Scientist: Which surface does this nanobody cover? The target is a CHY-type domain-containing protein from leotiomyceta.

Its sequence is: MTSSPPVVHGVDVTPSTQCAHWHSSLDIIAIKHACCRKFYACIGCHDACEDHRSAVWLKTQRDERAVLCGRCRHVLRVDEYLACGSRCVRCNAAFNPGCKNHWSMYFEMEREPTQSLPPDCSTPGREGGC

The starting nanobody is: QLQLVETGGGLVKPGGSLRLSCVVSGFTISYLIMAWVRQAPGKELEWVSTILAISGRTYYEDSVRGRFTISTDNAKNTLYLQMSSLKPEDTAVYYCARQKSLETRDPEGFGPWGQGTQVTVSS

Backbone model:
């Protein structure tokens, strides 16, 4: 039995990379974390499983293949993911657009130096995925 | 860094009740898998109970099922163990810990640990 590379870590991770924290049909990305180079289904999964803080991919690292599509297993580069309009560039599966509200947890962003998290406006009464 | 502090232990008579508390700092408890583990005198660590804090899903060792209740108060970042119908064999130091995976109860899969709180059930 061959495992499907890459392995996605986390809590209650599904084959489509949903997890205990985010399990909607659109929660189908996993992100490789710059700190440990492991794929996690979300930041909460990383924090549940690791002993270190998550680090962001720097602007100079945007060519790193770091975003796994849970539908087709294509791994997007950071720059591809940031530009993809919340859809897989290979299979066109829809990703949760609310993940944009959490990009600064994973990627160095151009925002003002004091802005680390945007206001949550992805879904009424609920934070977006990832 | 993740830090854990247990309180609430003490001496109780058989049939009595205690509530243990574990205050978590450094991480948001609702993202974590949290557990209670105990060590009786001269014995190895024994897993007692687990909660997946985001959903509230719980798991119990067979000998405590129906008598102990694990819970969290996510607003206070605190884990609890409500113990009732206590028996002398429940005498142990009780630790709270972060559990790294729902799939294993091996000691290597827990940590960091609190300092522990002593529970003594004795006539």
């Amino acid at each position: 039995m061959t495992s499907s590379p890459p392995v996605v870590h986390g809590v209650d991770v599904t084959p489509s990379t949903q997890c205990a924290h985010w399990h909607s049909s659109l929660d189908i990305i996993a992100i490789k974390h710059a700190c440990c180079r492991k794929f996690y289904a979300c930041i909460g999964c990383h924090d549940a499983c690791e002993d270190h803080r998550s680090a962001v991919w720097l602007k100079t690292q945007r060519d790193e293949r770091a975003v796994l599509c849970g539908r087709c297993r294509h791994v997007l580069r950071v720059d591809e993911y940031l530009a993809c309009g919340s859809r897989c560039v290979r299979c066109n599966a829809a990703f949760n657009p609310g993940c944009k509200n959490h990009w600064s947890m994973y990627f160095e962003m151009e925002r003002e130096p004091t802005q680390s998290l945007p206001p949550d406006c992805s879904t009424p009464g609920r934070e977006g995925g990832c | 860094q993740l830090q854990l502090v247990e309180t609430g232990g003490g001496l109780v008579k058989p049939g009595g009740s205690l509530r243990l508390s574990c205050v978590v700092s450094g991480f948001t408890i609702s993202y974590l898998i949290m557990a209670w583990v105990r060590q009786a005198p001269g014995k190895e660590l024994e897993w007692v109970s687990t909660i997946l804090a985001i959903s509230g899903r719980t798991y119990y060792e067979d000998s405590v099922r129906g008598r102990f209740t694990i819970s969290t108060d996510n607003a206070k970042n605190t884990l609890y163990l409500q113990m009732s119908s206590l028996k002398p064999e429940d005498t142990a130091v009780y630790y709270c810990a972060r559990q790294k995976s729902l799939e294993t109860r091996d000691p290597e899969g827990f940590g960091p640990w609190g300092q522990g709180t002593q529970v003594t059930v004795s006539s």

Colleague: It covers a short helical stretch and nearby loops, where acidic side chains border small nonpolar patches. Numbering runs sequentially along each chain, without an antibody scheme. In the binder's CDR1, F27, Y31 and L32 rest on target H21, G44, D47 and A48, and I33 meets target V11. In CDR2, L52 and I54 cover target V11, A20 and H21, while R57 pairs with target D12. In CDR3, R98 and K100 pair with target D51. All structures and binding outcomes here are computed predictions, not measurements.

Scientist: What does S30->N + Y31->N + L102->F do to the binder?

Colleague: It becomes less likely to bind, by the model. Y31 had packed against target H21 and G44, while S30 and L102 only grazed the surface. The variant has no reliable pose, so blaming the lost ring is an inference.

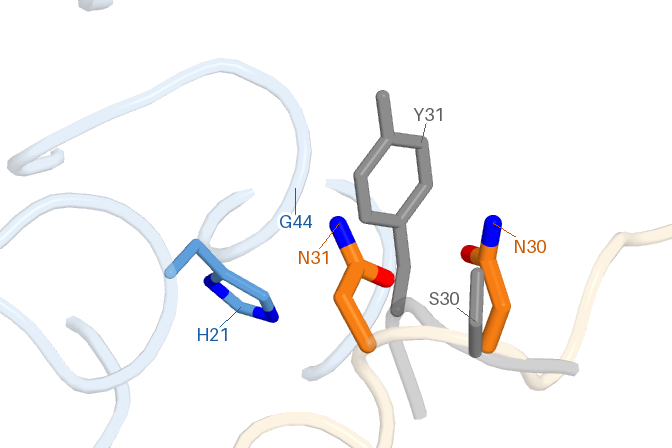
Y31->N + S30->N is overlaid on the earlier pose, with old side chains gray, new ones orange, and target H21 and G44 blue. These views use one predicted model apiece and draw its polar contacts as dashes; the text goes by what most predictions agree on, which may be fewer bonds.

Scientist: And I54->T + R57->Y?

Colleague: The calculation disfavors it. Its placement is uncertain, but threonine offers target A20 and H21 less nonpolar surface, and tyrosine cannot replace the salt bridge to target D12.

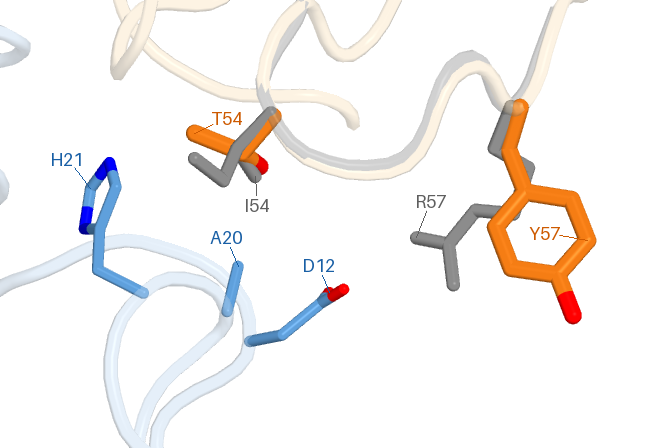
I54->T + R57->Y is overlaid on the earlier pose beside target D12, A20 and H21.

Scientist: What about L32->T + G111->H?

Colleague: Binding is less likely, by the model. L32 had rested on target A48, and G111 in CDR3 skimmed target D51. Losing leucine's packing may matter, but no dependable pose emerges.

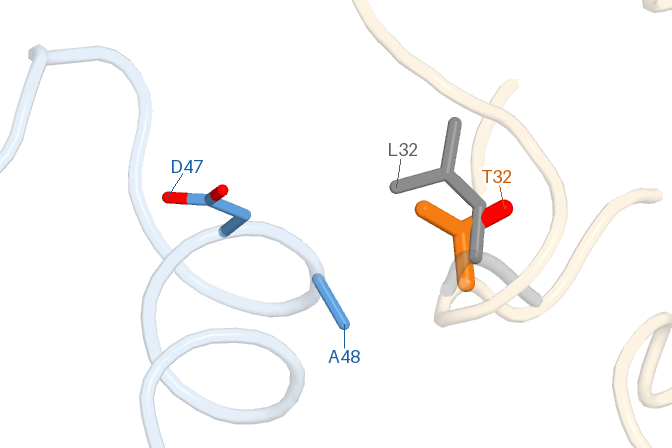
L32->T is overlaid on the earlier pose beside target D47 and A48.

Scientist: How does R98->K fare?

Colleague: It is favored by the calculation and becomes the current lead. Lysine keeps the hydrogen bonds to the backbone of target D47, A48 and E50, but drops the salt bridge to target D51. Its compact charged tip may suit the carbonyls at the helix end. Binder F27, L32 and L102 also gain packing on target R53, D47 and V11, respectively.

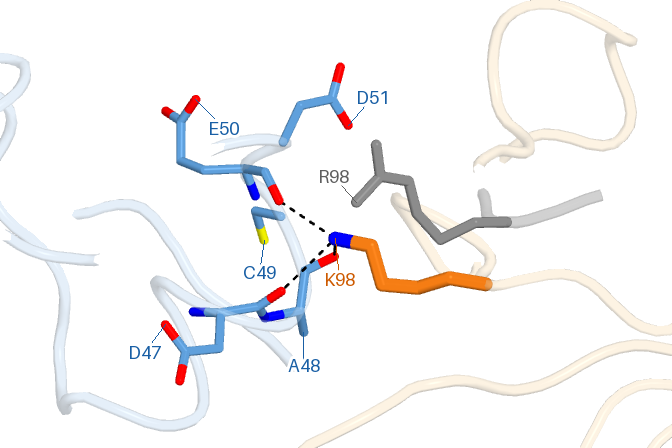
R98->K is shown with target D47 through D51.

Scientist: What about L52->V + I54->F?

Colleague: The calculation disfavors this pair. The shorter valine loses target V11. Phenylalanine reaches that residue and keeps target A20 and H21, but gives up target C121 and S122. Binder L102 also leaves target V11, and new CDR1 contacts with target P118 apparently do not compensate.

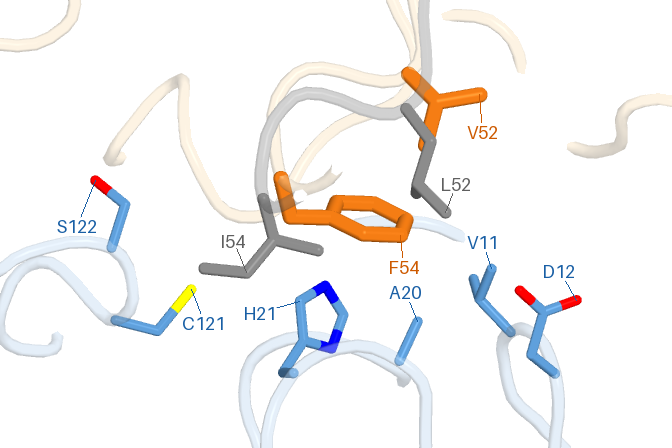
L52->V + I54->F is shown with target V11, A20, H21, C121 and S122.

Scientist: And L102->H?

Colleague: That variant is less likely to bind, by the model. This CDR3 position trades packing on target V11 for a hydrogen bond to target D12, suggesting that nonpolar contact is worth more here.

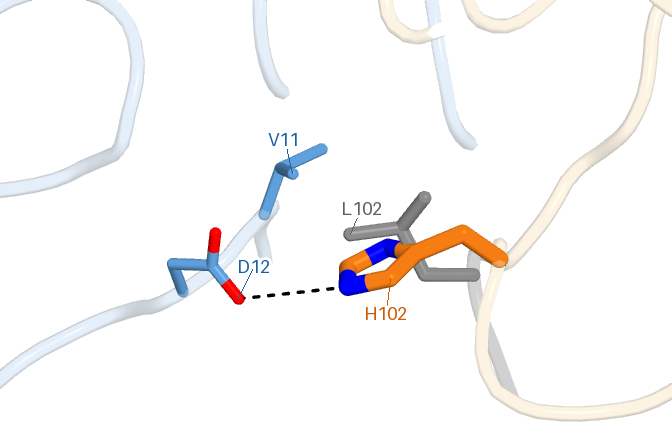
L102->H appears beside target V11 and D12.

Scientist: What happens with F27->N + L52->F?

Colleague: It is disfavored by the calculation. F27 had lain against target D47 and R53, and L52 against target V11. Removing one ring could cost packing and adding the other could crowd, but the pose is too uncertain to tell.

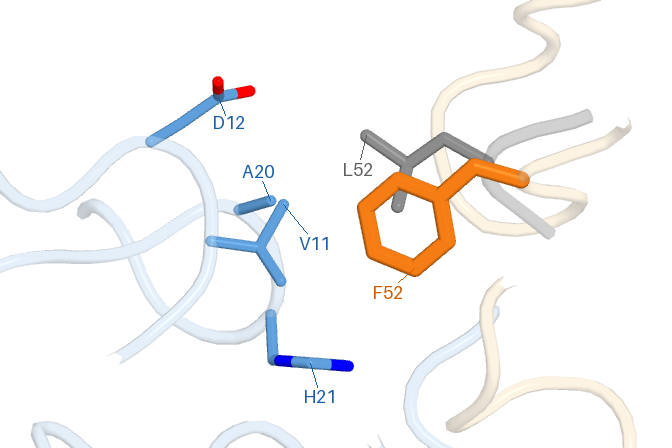
L52->F is shown with target V11, D12, A20 and H21.

Scientist: And K98->H + L102->H?

Colleague: Binding becomes far less likely, by the model, with no trustworthy pose. L102->H, which gives up packing on target V11, was already unfavorable alone. The larger drop suggests that short, mostly neutral histidine cannot reproduce lysine's bonds to the target backbone.

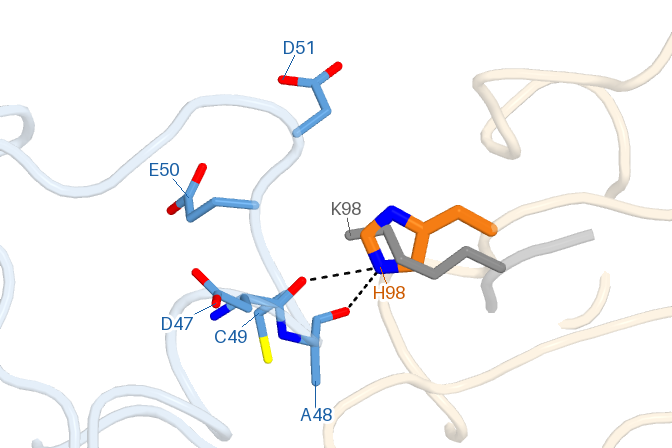
K98->H appears with target D47 through D51.

Scientist: How does G26->E + L32->W fare?

Colleague: The calculation strongly disfavors it. G26 had brushed target R53, and L32 had packed against target D47. The pose is unresolved, though tryptophan may be too bulky beside the helix.

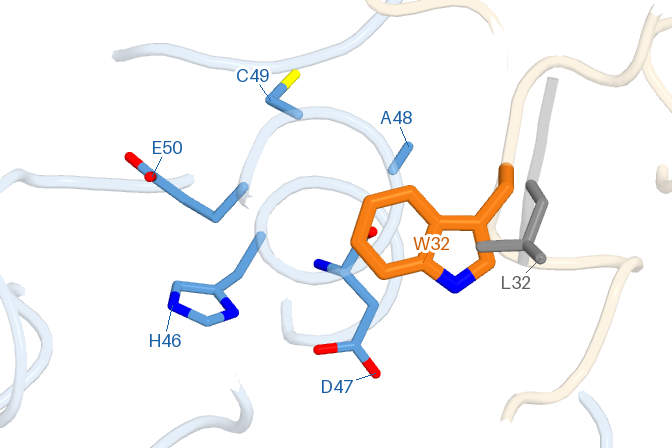
L32->W is overlaid on the earlier pose beside target H46 through E50.

Scientist: What about G26->I + F27->Y + Y31->W?

Colleague: This variant is more likely to bind, by the model, and all three edits join the current lead. W31 keeps the hydrogen bond from its backbone to target H21 and packs against target H21, W22, I43 and G44, though tyrosine's bond to the backbone of target P119 is gone. Y27 still covers target D47 and R53, while I26 makes no lasting contact. The broader ring at 31 plausibly helps, but its effect is not isolated.

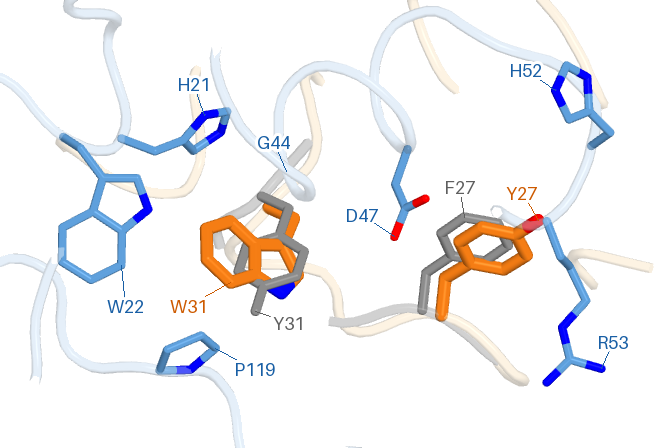
Y31->W + F27->Y is shown with target H21, W22, G44, D47, R53 and P119.

Scientist: And W31->R + G111->N?

Colleague: It is strongly disfavored by the calculation and cannot be placed reliably. G111 hardly met target D51, so the likelier cause is replacing tryptophan's broad packing face with a flexible, charged chain.

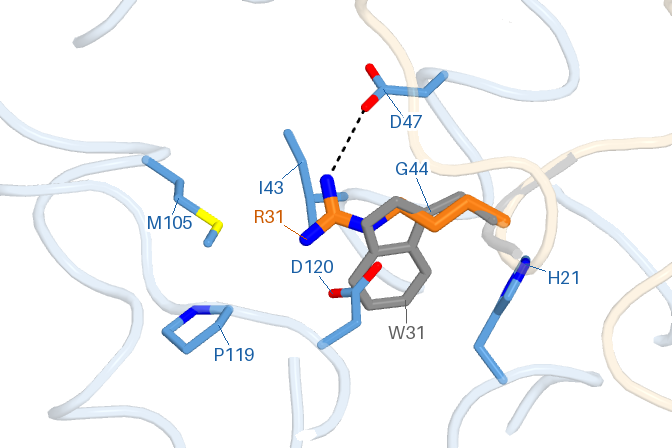
W31->R appears with target H21, I43, G44, D47 and P119.

Scientist: What does Y27->E + R57->E + K98->E do?

Colleague: It makes binding far less likely, by the model. The old residues engaged target D47 and R53, target D12, and the target's helix-end backbone, respectively. No clear pose emerges, but glutamates would probably be repelled by those acids and carbonyls.

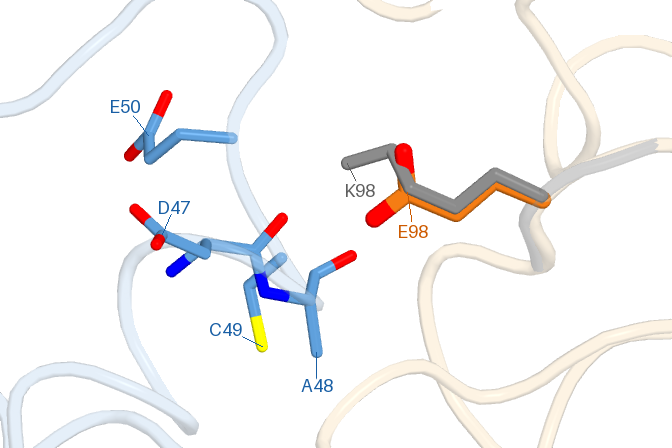
K98->E is overlaid on the earlier pose beside target D47 through E50.

Scientist: And T104->D + G109->N?

Colleague: The calculation favors it, so both edits enter the current lead. Neither CDR3 position has a stable target contact before or after, so the contacts do not explain the gain.

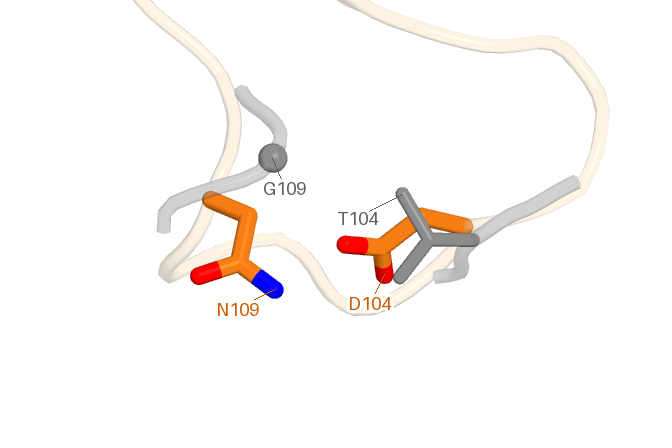
T104->D + G109->N is shown with no target residue near enough to draw.

Scientist: How about I54->V + S55->D?

Colleague: It is more likely to bind, by the model, and becomes the current lead. Valine keeps target A20 and H21, and both it and binder W31 pick up target C121. Position 55 has no consistent contact either way. The smaller side chain may allow a closer fit, though either edit could be responsible.

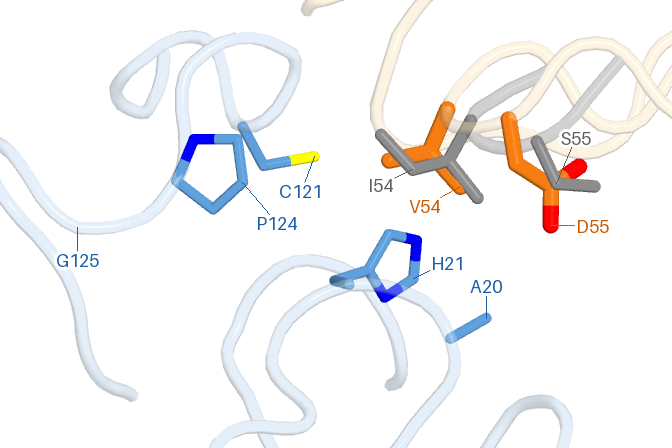
I54->V + S55->D appears with target A20, H21, C121 and P124.

Scientist: What about W31->S + V54->L + L102->M?

Colleague: The calculation strongly disfavors it. Serine retains the backbone hydrogen bond to target H21, but of tryptophan's wide patch it packs only on target G44. L54 keeps valine's contacts, M102 scarcely reaches target V11, and binder L32 loses target A48. Lost packing is the likely cost.

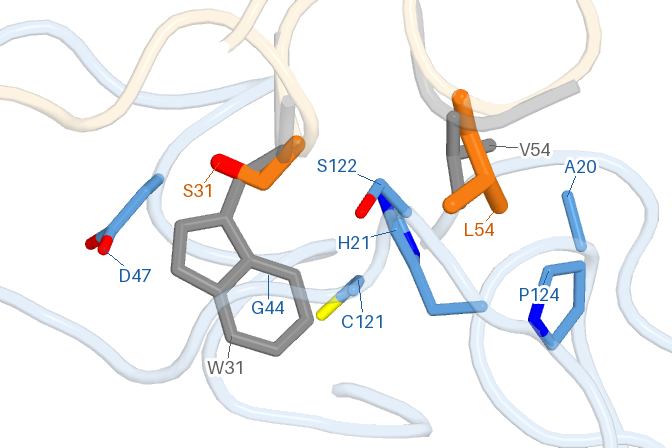
W31->S + V54->L is shown with target A20, H21, G44 and C121.

Scientist: And Y27->F + L102->P?

Colleague: That variant is far less likely to bind, by the model. Both positions keep their partners, and binder K98 gains a salt bridge to target D51. However, binder L32 loses target A48 and binder L52 loses target V11. Proline may distort CDR3, though the missing hydroxyl could also matter.

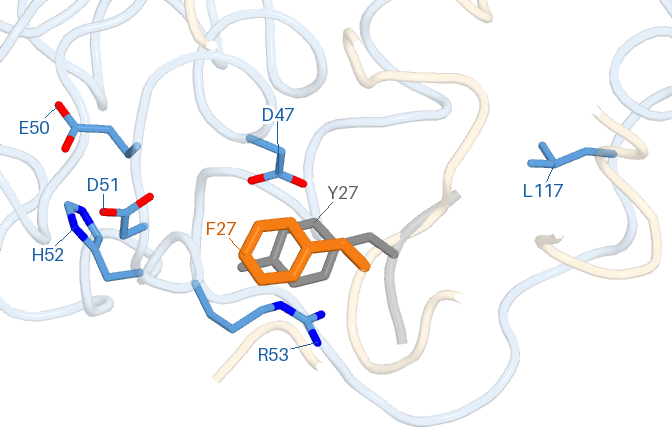
Y27->F appears with target D47, D51 and R53.

Scientist: How does R57->K fare?

Colleague: It is disfavored by the calculation. The salt bridge to target D12 survives, but binder W31 and V54 exchange target C121 for target P124. Charge alone seems insufficient, and arginine's reach may seat the binder better.

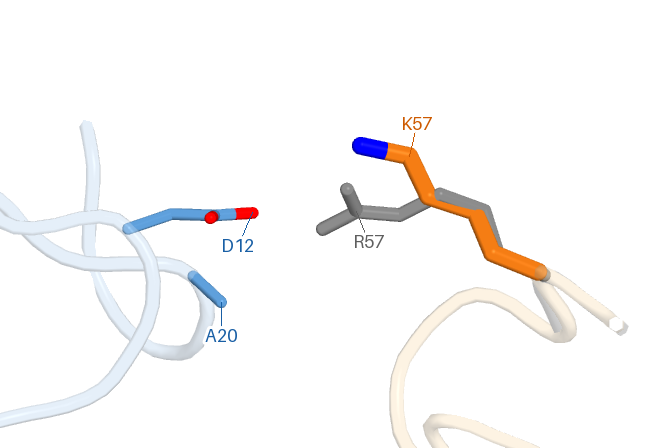
R57->K is shown beside target D12 and A20.

Scientist: Which design comes out best overall?

Colleague: The current lead, carrying G26->I + F27->Y + Y31->W + I54->V + S55->D + R98->K + T104->D + G109->N, is far more likely to bind than the start, by the model.

Its sequence is: QLQLVETGGGLVKPGGSLRLSCVVSIYTISWLIMAWVRQAPGKELEWVSTILAVDGRTYYEDSVRGRFTISTDNAKNTLYLQMSSLKPEDTAVYYCAKQKSLEDRDPENFGPWGQGTQVTVSS

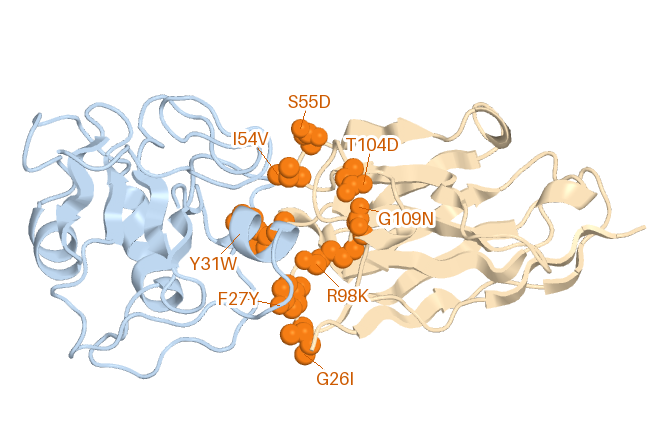
The final complex shows the target in pale blue, the binder in pale orange, and side chains changed from the start as orange spheres.

Scientist: What does this target want from a binder?

Colleague: The predictions favor aromatic packing from CDR1, with W31 spanning target H21, W22, I43, G44, P118, P119 and C121, and Y27 against target D47 and R53. They favor modest aliphatic side chains nearby: L32 on the target helix, V54 on target A20, H21 and C121, and L52 and L102 on target V11. Positive charges complete the modelled interface, with K98 at the target's helix-end backbone, R57 at target D12 and K100 at target D51. Lysine and arginine are not interchangeable at 57 or 98.

The predictions disfavor histidine at binder position 102. With less certainty, because the edits came in groups, they also argue against small or charged residues at 31, acids at 27, 57 and 98, bulky rings at 32, 52 and 54, and proline at 102.